# Tuning an antibody Fv against a Streptomyces DUF5133 protein

The target is a DUF5133 domain-containing protein from Streptomyces, and the sequence here may represent just one domain of it.

Target sequence: MLSPHWYVVHELLSLLRSRERRAARSPLDSGARQARDDAAYTLCVLMGERSVAAAVEAAERHLARCRRAAPPGVATAPHRTR

Starting antibody Fv: VH: QVQLVQSGAEVKKPGASVKVSCKGSGYNFLKFLIHWVRQAPGQRLEWIGEIFPLFGNIKYNQKFKGRVTLTVDISASTAYMELSSLRSEDTAVYYCAREQPSGTHFIAIWGQGTLVTVSS VL: DVVMTQSPLSLPVTPGEPASISCRSSQSLVDSGGYTYLNWYLQKPGQSPQLLIYGVSNRFSGVPDRFSGSGSGTDFTLKISRVEAEDVGVYYCMQSLHSPLTFGQGTKVEIK

Co-folded model of the target and the binder:
């Protein structure tokens, strides 16, 4: 399996976090829960994990690894747009 | 209505390749894992591999030792399984199946199957 | 590979009677979050497999409530409380935690 590009991992993790916050604010909104679950599923598949917690950990390790491997003088953090 | 419709039966000689198609309809093709599973006559179901159309990431059962290739054509909402260097023991019904997201990641929707016969 | 072992492999039944099929895995099917990845399928004669039970005990949509699943860890059971003629076919357990995904040998259920 090819390692996913850090930008894709970053954007999907950010999306999941955003949808978790939305679902938490609206606990009876089935649409918000579905959107959270869709993002969680996609992250799980991307990171090769069956659980959301393991997928988040794998995503965070991946982003940290990509940051350390960046050449000197290159941006070392993912884009922070949200 | 969610459907997976597969290409028709194939008869092949040993050493040839076969490419089976699986067209998905009634859902967002990009967002669900597609699995490939086969069943030789009188045998158990055997998992071949999976592909996620959105990212194109793939897992293969190592039993096939690089003989299998999974691809998708997003514009046609179609997944493909190609098996090369065919042997008589590859005679089987080949299924595509879609994973249901949410919760347990279970395989729920199956294509109708494609019989591939490998004979000299 | 995780080996899935079913018992019995052949199960002749009388309509109206209960039936029970066991499945054992060679490794735990529980992930770090506590979820168990054991599923049951029915393949009726000449048809594709159809999902009955996911996650040990959850009936898939449209599956009659005479089907139930139980078990934990490595030992699992599918029960049919009252077998009907339409229940004939081959039943498979399948694990979806470990790669490659693996199926049991199947249990052929048929009317005596």
């Amino acid at each position: 399996m090819l390692s996913p590009h850090w930008y894709v991992v970053h954007e999907l993790l950010s999306l999941l976090r955003s949808r978790e916050r939305r679902a938490a604010r609206s606990p009876l909104d089935s649409g918000a829960r579905q959107a959270r679950d869709d993002a969680a599923y996609t992250l799980c598949v991307l990171m090769g994990e069956r659980s959301v917690a393991a997928a988040v950990e794998a995503a965070e390790r991946h982003l940290a690894r990509c940051r350390r491997a960046a050449p000197p003088g290159v941006a070392t953090a993912p884009h922070r747009t949200r | 209505q969610v459907q997976l419709v597969q290409s028709g039966a194939e008869v092949k000689k040993p050493g040839a390749s076969v490419k089976v198609s699986c067209k998905g309809s009634g859902y967002n093709f990009l967002k669900f894992l597609i699995h490939w599973v086969r069943q030789a006559p009188g045998q158990r179901l055997e998992w071949i591999g999976e592909i996620f159309p959105l990212f194109g990431n793939i897992k293969y059962n190592q039993k096939f030792k690089g003989r299998v290739t999974l691809t998708v054509d997003i514009s046609a909402s179609t997944a493909y399984m190609e098996l090369s260097s065919l042997r008589s023991e590859d005679t089987a019904v080949y299924y595509c199946a879609r994973e249901q997201p949410s919760g347990t990641h279970f395989i729920a929707i199956w294509g109708q199957g494609t019989l591939v016969t490998v004979s000299s | 590979d995780v080996v899935m072992t079913q018992s019995p492999l052949s199960l002749p039944v009388t309509p109206g009677e209960p039936a029970s099929i066991s499945c054992r895995s060679s490794q735990s099917l529980v992930d770090s979050g506590g979820y168990t990845y054991l599923n049951w399928y029915l393949q009726k004669p000449g048809q594709s497999p159809q999902l009955l039970i996911y996650g040990v005990s959850n009936r898939f949509s449209g599956v009659p409530d005479r089907f139930s699943g139980s078990g934990s860890g490595t030992d699992f059971t599918l029960k049919i409380s009252r077998v009907e003629a339409e229940d004939v076919g081959v039943y498979y357990c399948m694990q979806s935690l470990h790669s490659p995904l693996t199926f049991g040998q199947g249990t052929k259920v048929e009317i005596k």

The site combines a helical stretch, including Tyr41, Thr42, Cys44, Val45 and Leu46, with the adjoining loop around Arg50. Nothing here comes from experiment: structures and binding outcomes alike are computed predictions.

Antibody residues carry H: for the heavy chain or L: for the light, while target residues have no prefix. Numbering runs sequentially along each chain. Each candidate is built from, and compared with, the best design so far, called the incumbent.

## 1. H:His105→Glu, L:Asp31→Arg and L:Tyr37→Phe

In the starting design, H:His105 in CDR-H3 rests against Tyr41 and Cys44. In CDR-L1, L:Asp31 grazes Arg50 and Ser51, while L:Tyr37 lies against Arg50 and hydrogen-bonds to its backbone.

This candidate is a poorer predicted binder. Its binding geometry is uncertain, so contacts cannot explain the result.

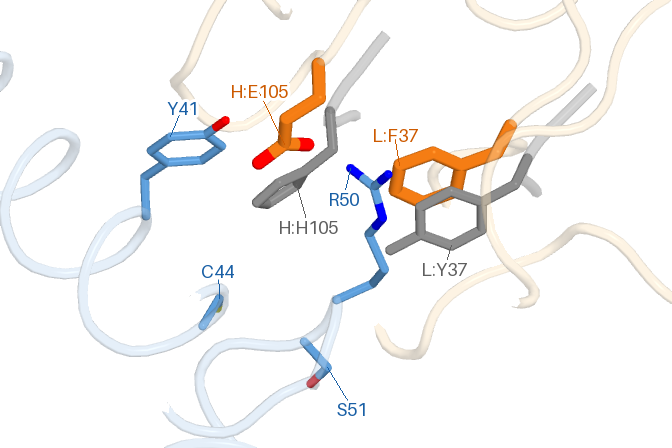
H:His105→Glu and L:Tyr37→Phe near Tyr41, Cys44, Arg50 and Ser51, with old side chains in gray, new ones in orange and target residues in blue. The close-ups each come from a single predicted structure, whose polar contacts are dashed; a bond that most other predictions lack is treated as absent in the text.

## 2. H:His105→Met, L:Tyr37→Phe and L:Leu101→Glu

The histidine against Tyr41 and Cys44 now becomes methionine, and L:Tyr37 again loses its hydroxyl beside Arg50. L:Leu101, in CDR-L3, only brushes that arginine.

Together the swaps are expected to enhance affinity, and the candidate becomes the incumbent. H:Met105 touches Arg50 as well as Tyr41 and Cys44, L:Phe37 stays against Arg50 without the hydrogen bond, and L:Glu101 forms a salt bridge to it. Flexible, nonpolar methionine may fit this surface better, though no swap can be credited alone.

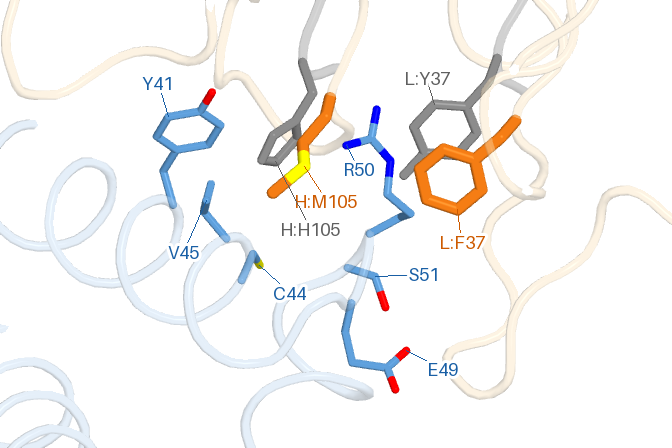
H:His105→Met and L:Tyr37→Phe beside Tyr41, Cys44 and the loop around Arg50.

## 3. H:Pro101→Ala and L:Leu97→Phe

H:Pro101 in CDR-H3 sits against Tyr41, and L:Leu97 in CDR-L3 contacts Arg50.

The candidate is predicted to bind more weakly and is dropped. No reliable arrangement of the complex emerges. Losing proline may loosen the loop, or phenylalanine may crowd the arginine, but both ideas are conjecture.

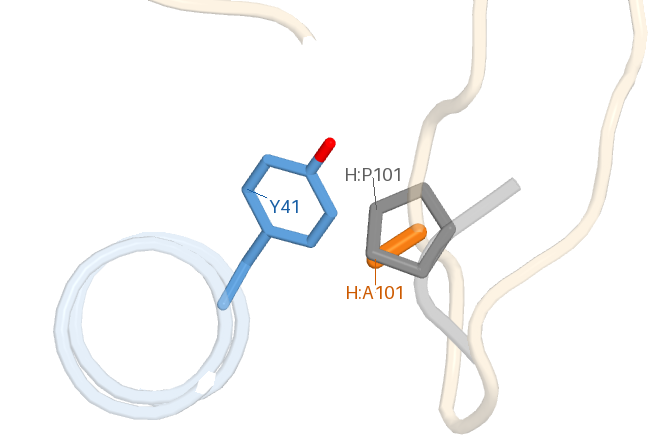
H:Pro101→Ala next to Tyr41.

## 4. H:Phe32→Leu and L:Ser96→Tyr

H:Phe32 in CDR-H1 makes only glancing contact with Tyr41. L:Ser96 in CDR-L3 hydrogen-bonds to Arg50 through its own backbone.

By the model, this candidate is less likely to bind, so the incumbent stays. H:Leu32 settles against Tyr41 and L:Tyr96 keeps the backbone bond, but neighboring L:Leu97 loses contact with Arg50. The large ring may be awkward to fit into this loop.

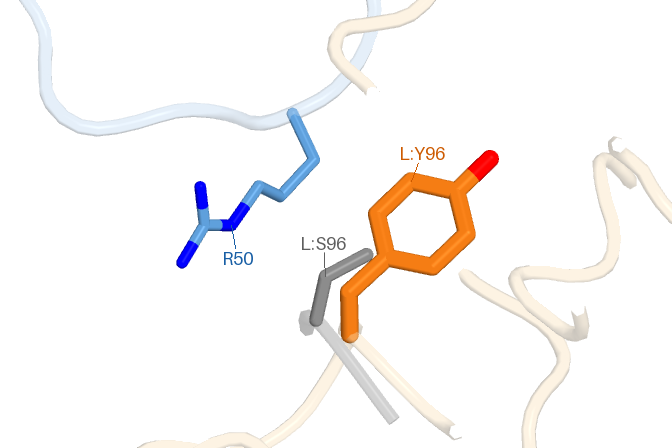
L:Ser96→Tyr beside Arg50.

## 5. H:Met105→Gly and L:Phe37→Tyr

H:Met105 spans Tyr41, Cys44 and Arg50. L:Phe37, also against Arg50, regains its original hydroxyl.

The pair is expected to reduce affinity and is not kept. The model cannot place this antibody with confidence. Glycine has no side chain to replace methionine's packing, a plausible cost, although the tyrosine may also contribute.

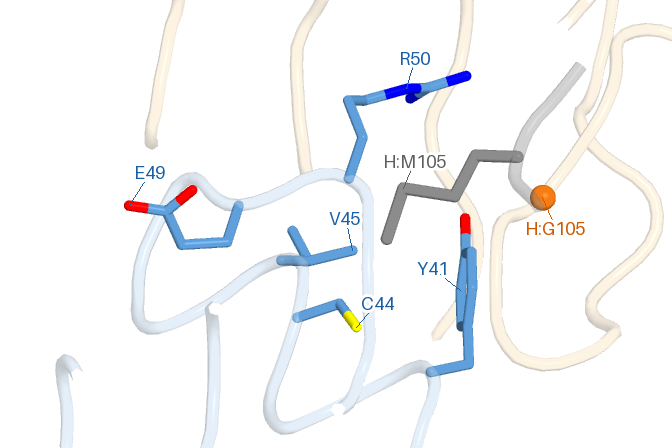
H:Met105→Gly among Tyr41, Cys44, Val45, Glu49 and Arg50.

## 6. H:Leu33→Ser, H:Phe55→Val and L:Gly33→Gln

H:Leu33 in CDR-H1 touches Val45, and its backbone hydrogen-bonds to Tyr41. H:Phe55 in CDR-H2 covers Val8, Leu12, Thr42 and Leu46. L:Gly33 in CDR-L1 skims Ser51 and Ala54.

This is a far poorer predicted binder, and the incumbent stands. There is no dependable structure to inspect, but shrinking two hydrophobic side chains probably leaves a largely nonpolar surface less well covered.

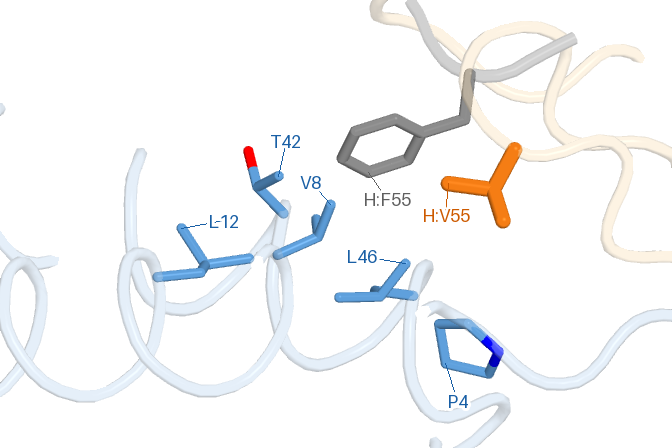
H:Phe55→Val with Pro4, Val8, Leu12, Thr42 and Leu46.

## 7. H:Leu33→Tyr and H:Phe55→Ile

The leucine beside Tyr41 and Val45 grows into an aromatic residue, while the phenylalanine over the Leu46 patch becomes a branched aliphatic one.

The candidate is predicted to bind much more weakly and is set aside. Its placement is again doubtful. Shape may matter as well as hydrophobicity: tyrosine could be too bulky, and isoleucine cannot offer a flat ring.

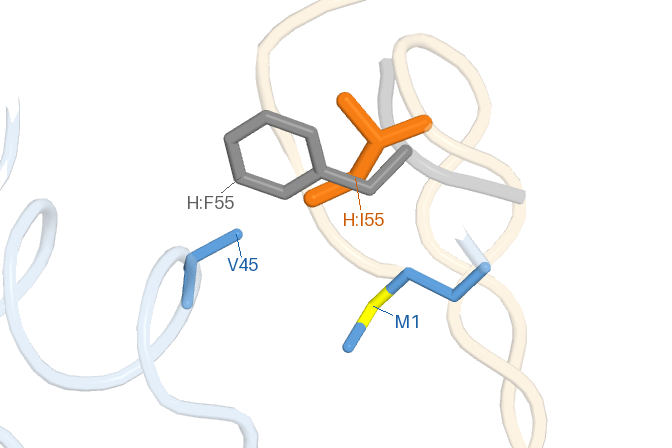
H:Phe55→Ile near Met1 and Val45, with the old binder overlaid on the new pose.

## 8. H:Leu33→Ala and L:Tyr35→Phe

Here the leucine against Val45 is trimmed to a methyl group. L:Tyr35 in CDR-L1, which leans on Ser51, loses its hydroxyl.

These swaps are expected to reduce affinity, and neither is retained. H:Ala33 preserves the backbone bond to Tyr41 but no longer reaches Val45. L:Phe35 has no lasting target contact, and L:Leu97 parts from Arg50. Lost packing is the likely cost.

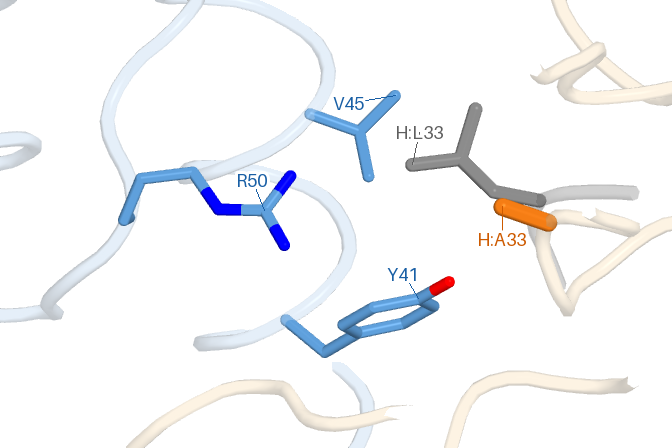
H:Leu33→Ala with Tyr41, Val45 and Arg50.

## 9. H:Met105→Glu and L:Ser96→Asp

Acidic residues replace both the methionine touching Tyr41, Cys44 and Arg50 and the serine whose backbone bonds to Arg50.

The model makes this candidate far less likely to bind, leaving the incumbent in place. It yields no trustworthy geometry. With H:Glu99 and L:Glu101 already near Arg50, more carboxylates may repel their neighbors and be costly to bury.

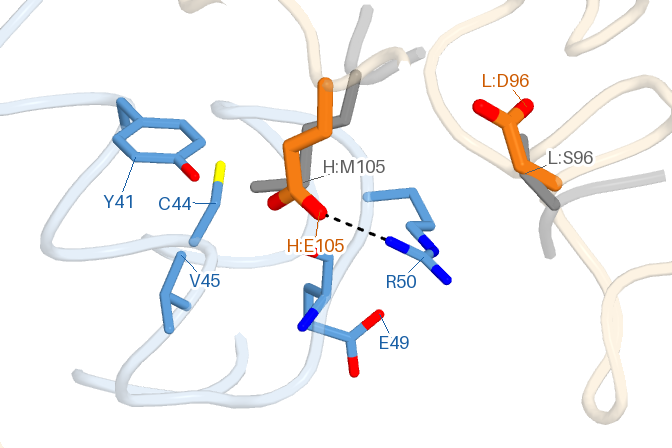
H:Met105→Glu and L:Ser96→Asp around Tyr41, Cys44, Glu49 and Arg50.

## 10. H:Leu33→Val and L:Asp31→His

H:Leu33, next to Tyr41 and Val45, is shortened by one carbon. L:Asp31 hydrogen-bonds to Ser51 in the incumbent.

The result is a poorer predicted binder and goes no further. H:Val33 keeps leucine's contacts, while L:His31 trades the Ser51 bond for contact with Arg50, which L:Leu97 no longer touches. The missing hydrogen bond may matter, though valine could also fit less snugly.

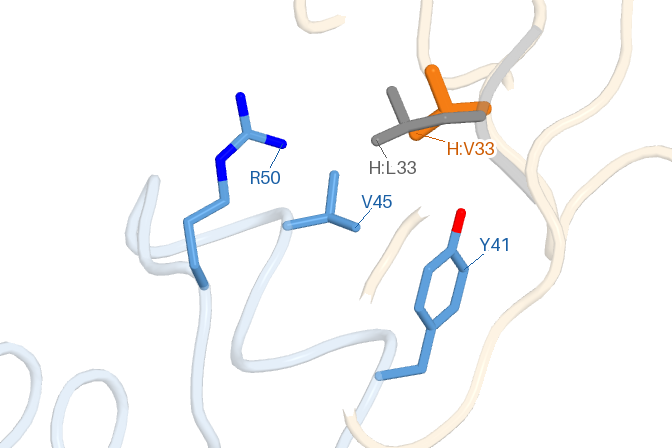
H:Leu33→Val beside Tyr41, Val45 and Arg50.

## 11. H:Gly103→Pro and L:Ser96→Asn

H:Gly103 in CDR-H3 has no consistent contact with the target. L:Ser96 holds Arg50 through its backbone.

This candidate is predicted to bind much more tightly and takes over as incumbent. H:Pro103 rests on Asp37, and L:Asn96 keeps the backbone bond. Elsewhere, H:Leu33 gains packing against Tyr41, L:Asp31 against Ser51, and H:Lys59 hydrogen-bonds to the backbone of Gly48, although L:Leu97 leaves Arg50.

Proline may stiffen CDR-H3 in a shape that seats the whole interface better, but its share cannot be separated from asparagine's. The L:Leu97 contact appears dispensable, which weakens it as an explanation for earlier declines.

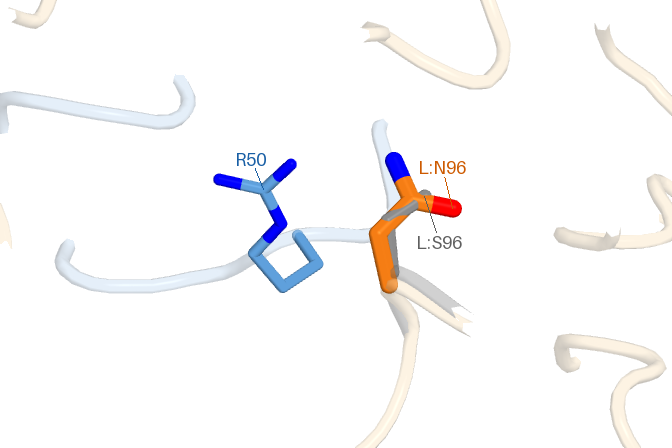
L:Ser96→Asn beside Arg50, with the old binder overlaid on the new pose.

## 12. H:Phe32→His and L:Glu101→Leu

H:Phe32 just grazes Tyr41. L:Glu101, salt-bridged to Arg50, returns to the original leucine.

The candidate is a better predicted binder, and both swaps carry forward. H:His32 remains at the edge of Tyr41, while L:Leu101 now lies against Arg50. Because H:Glu50 and H:Glu99 pair with that arginine, nonpolar packing may serve better here than another charge. The glutamate may even have been a passenger in candidate 2, though neither comparison isolates it.

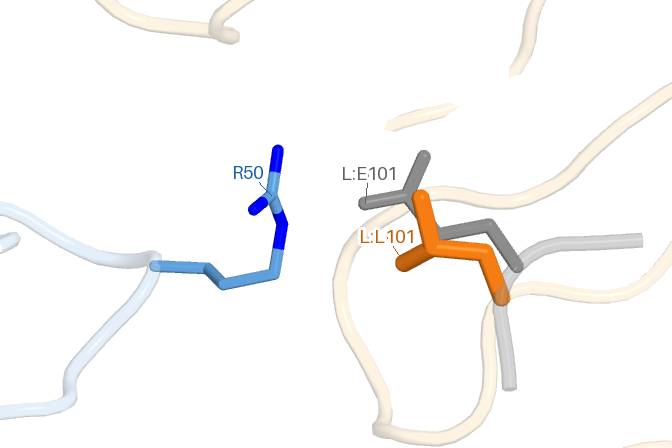
L:Glu101→Leu next to Arg50.

## 13. L:Asn96→Asp and L:Leu101→Glu

Both CDR-L3 residues meet Arg50, the asparagine through its backbone and the leucine through packing.

Making them acidic is expected to reduce affinity sharply, so the incumbent holds. L:Asp96 keeps the backbone bond and adds a salt bridge to Arg50, but H:Glu50 loses its own, and L:Glu101 hardly reaches the arginine. The acids seem to compete for a single positive charge.

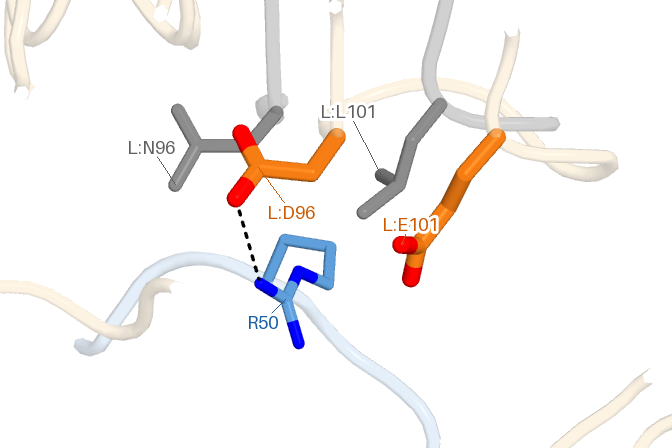
L:Asn96→Asp and L:Leu101→Glu around Arg50.

## 14. H:Glu50→Val and L:Asp31→Ser

H:Glu50 in CDR-H2 forms a salt bridge with Arg50. L:Asp31 touches Ser51 and hydrogen-bonds to it.

This candidate is much less likely to bind, by the model, and is discarded. H:Val50 makes no stable contact, and L:Ser31 only brushes Arg50 and Ser51. H:Lys59 releases Gly48 and L:Leu101 releases Arg50. New packing by H:Phe52 on Thr42 and H:Phe55 on Val8 and Leu12 apparently cannot offset the loosened hold on the target loop.

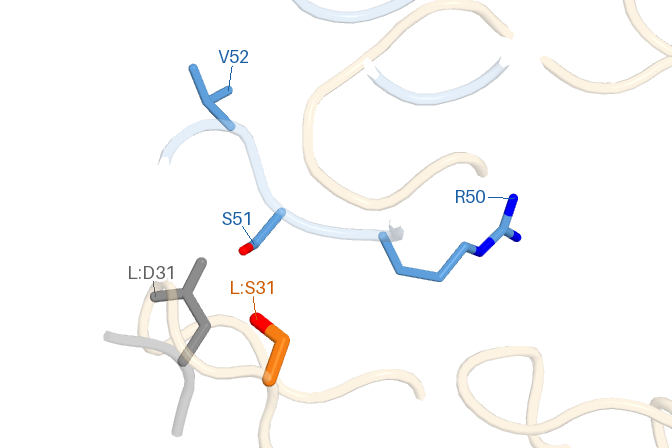
L:Asp31→Ser near Arg50, Ser51 and Val52.

## 15. H:Ile58→Thr, H:Pro103→Gly and H:Met105→Thr

H:Ile58 in CDR-H2 has no persistent target contact. H:Pro103 sits on Asp37, and H:Met105 spans Tyr41, Cys44 and Arg50.

The candidate is predicted to bind far more weakly, and the incumbent remains. H:Thr58 stays uninvolved, H:Gly103 merely skims Asp37 and Val52, and H:Thr105 retains only Tyr41. Arg50 loses its salt bridge to H:Glu99 and its bond to L:Asn96, and positively charged H:Lys59 comes close to it. H:Phe55 gains contact with Val45 and L:Phe37 with Ser51, but a floppier, less well packed CDR-H3 probably unsettles the arginine's pocket.

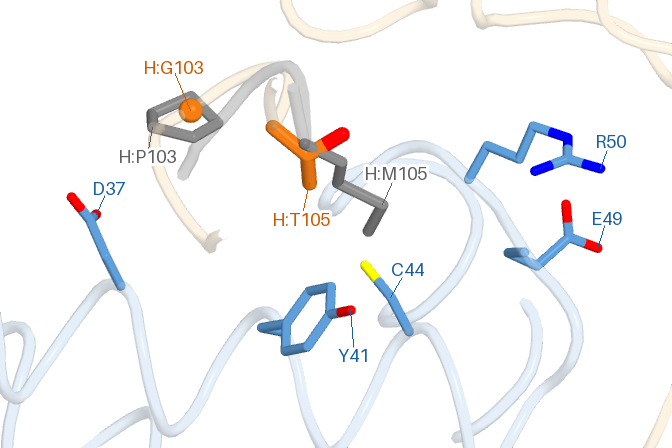
H:Met105→Thr and H:Pro103→Gly with Asp37, Tyr41, Cys44 and Arg50.

## The resulting design and what the target favors

Candidate 12 is the best overall, a far better predicted binder than the start, with a confidently modelled interface. It carries H:Phe32→His, H:Gly103→Pro, H:His105→Met, L:Tyr37→Phe and L:Ser96→Asn.

Final sequence: VH: QVQLVQSGAEVKKPGASVKVSCKGSGYNFLKHLIHWVRQAPGQRLEWIGEIFPLFGNIKYNQKFKGRVTLTVDISASTAYMELSSLRSEDTAVYYCAREQPSPTMFIAIWGQGTLVTVSS VL: DVVMTQSPLSLPVTPGEPASISCRSSQSLVDSGGYTFLNWYLQKPGQSPQLLIYGVSNRFSGVPDRFSGSGSGTDFTLKISRVEAEDVGVYYCMQNLHSPLTFGQGTKVEIK

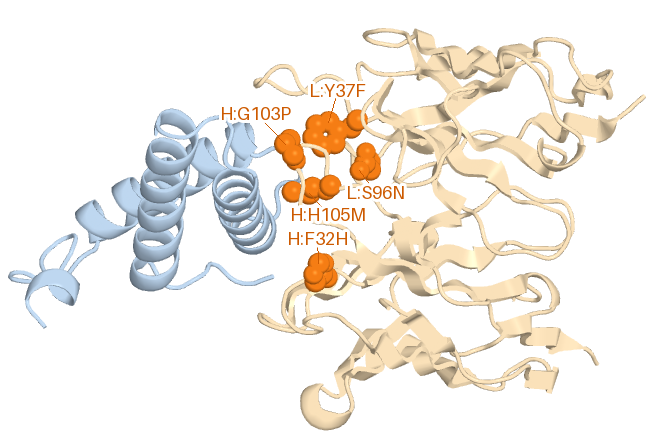
The whole final complex, with the target pale blue, the binder pale orange and side chains that differ from the start as orange spheres.

Because the swaps come in groups, preferences at single positions are inferences. Along the target helix, the predictions favor well-fitted nonpolar side chains: H:Leu33 against Tyr41 and Val45, H:Phe52 on Val45, and H:Phe55 over Thr42 and Leu46. In CDR-H3 they favor rigid H:Pro101 and H:Pro103, with long H:Met105 reaching from Tyr41 and Cys44 to Arg50.

At the target loop, they favor balancing Arg50 with acidic H:Glu50 and H:Glu99, then surrounding it with neutral L:Phe37, L:Asn96 and L:Leu101. Polar residues secure the rim, with H:Asn57 and H:Lys59 bonding to the target backbone and L:Asp31 to Ser51.

The predictions disfavor resizing H:Leu33, removing the ring of H:Phe55, shortening H:Met105, replacing the CDR-H3 prolines or L:Asp31, and crowding extra acids around Arg50.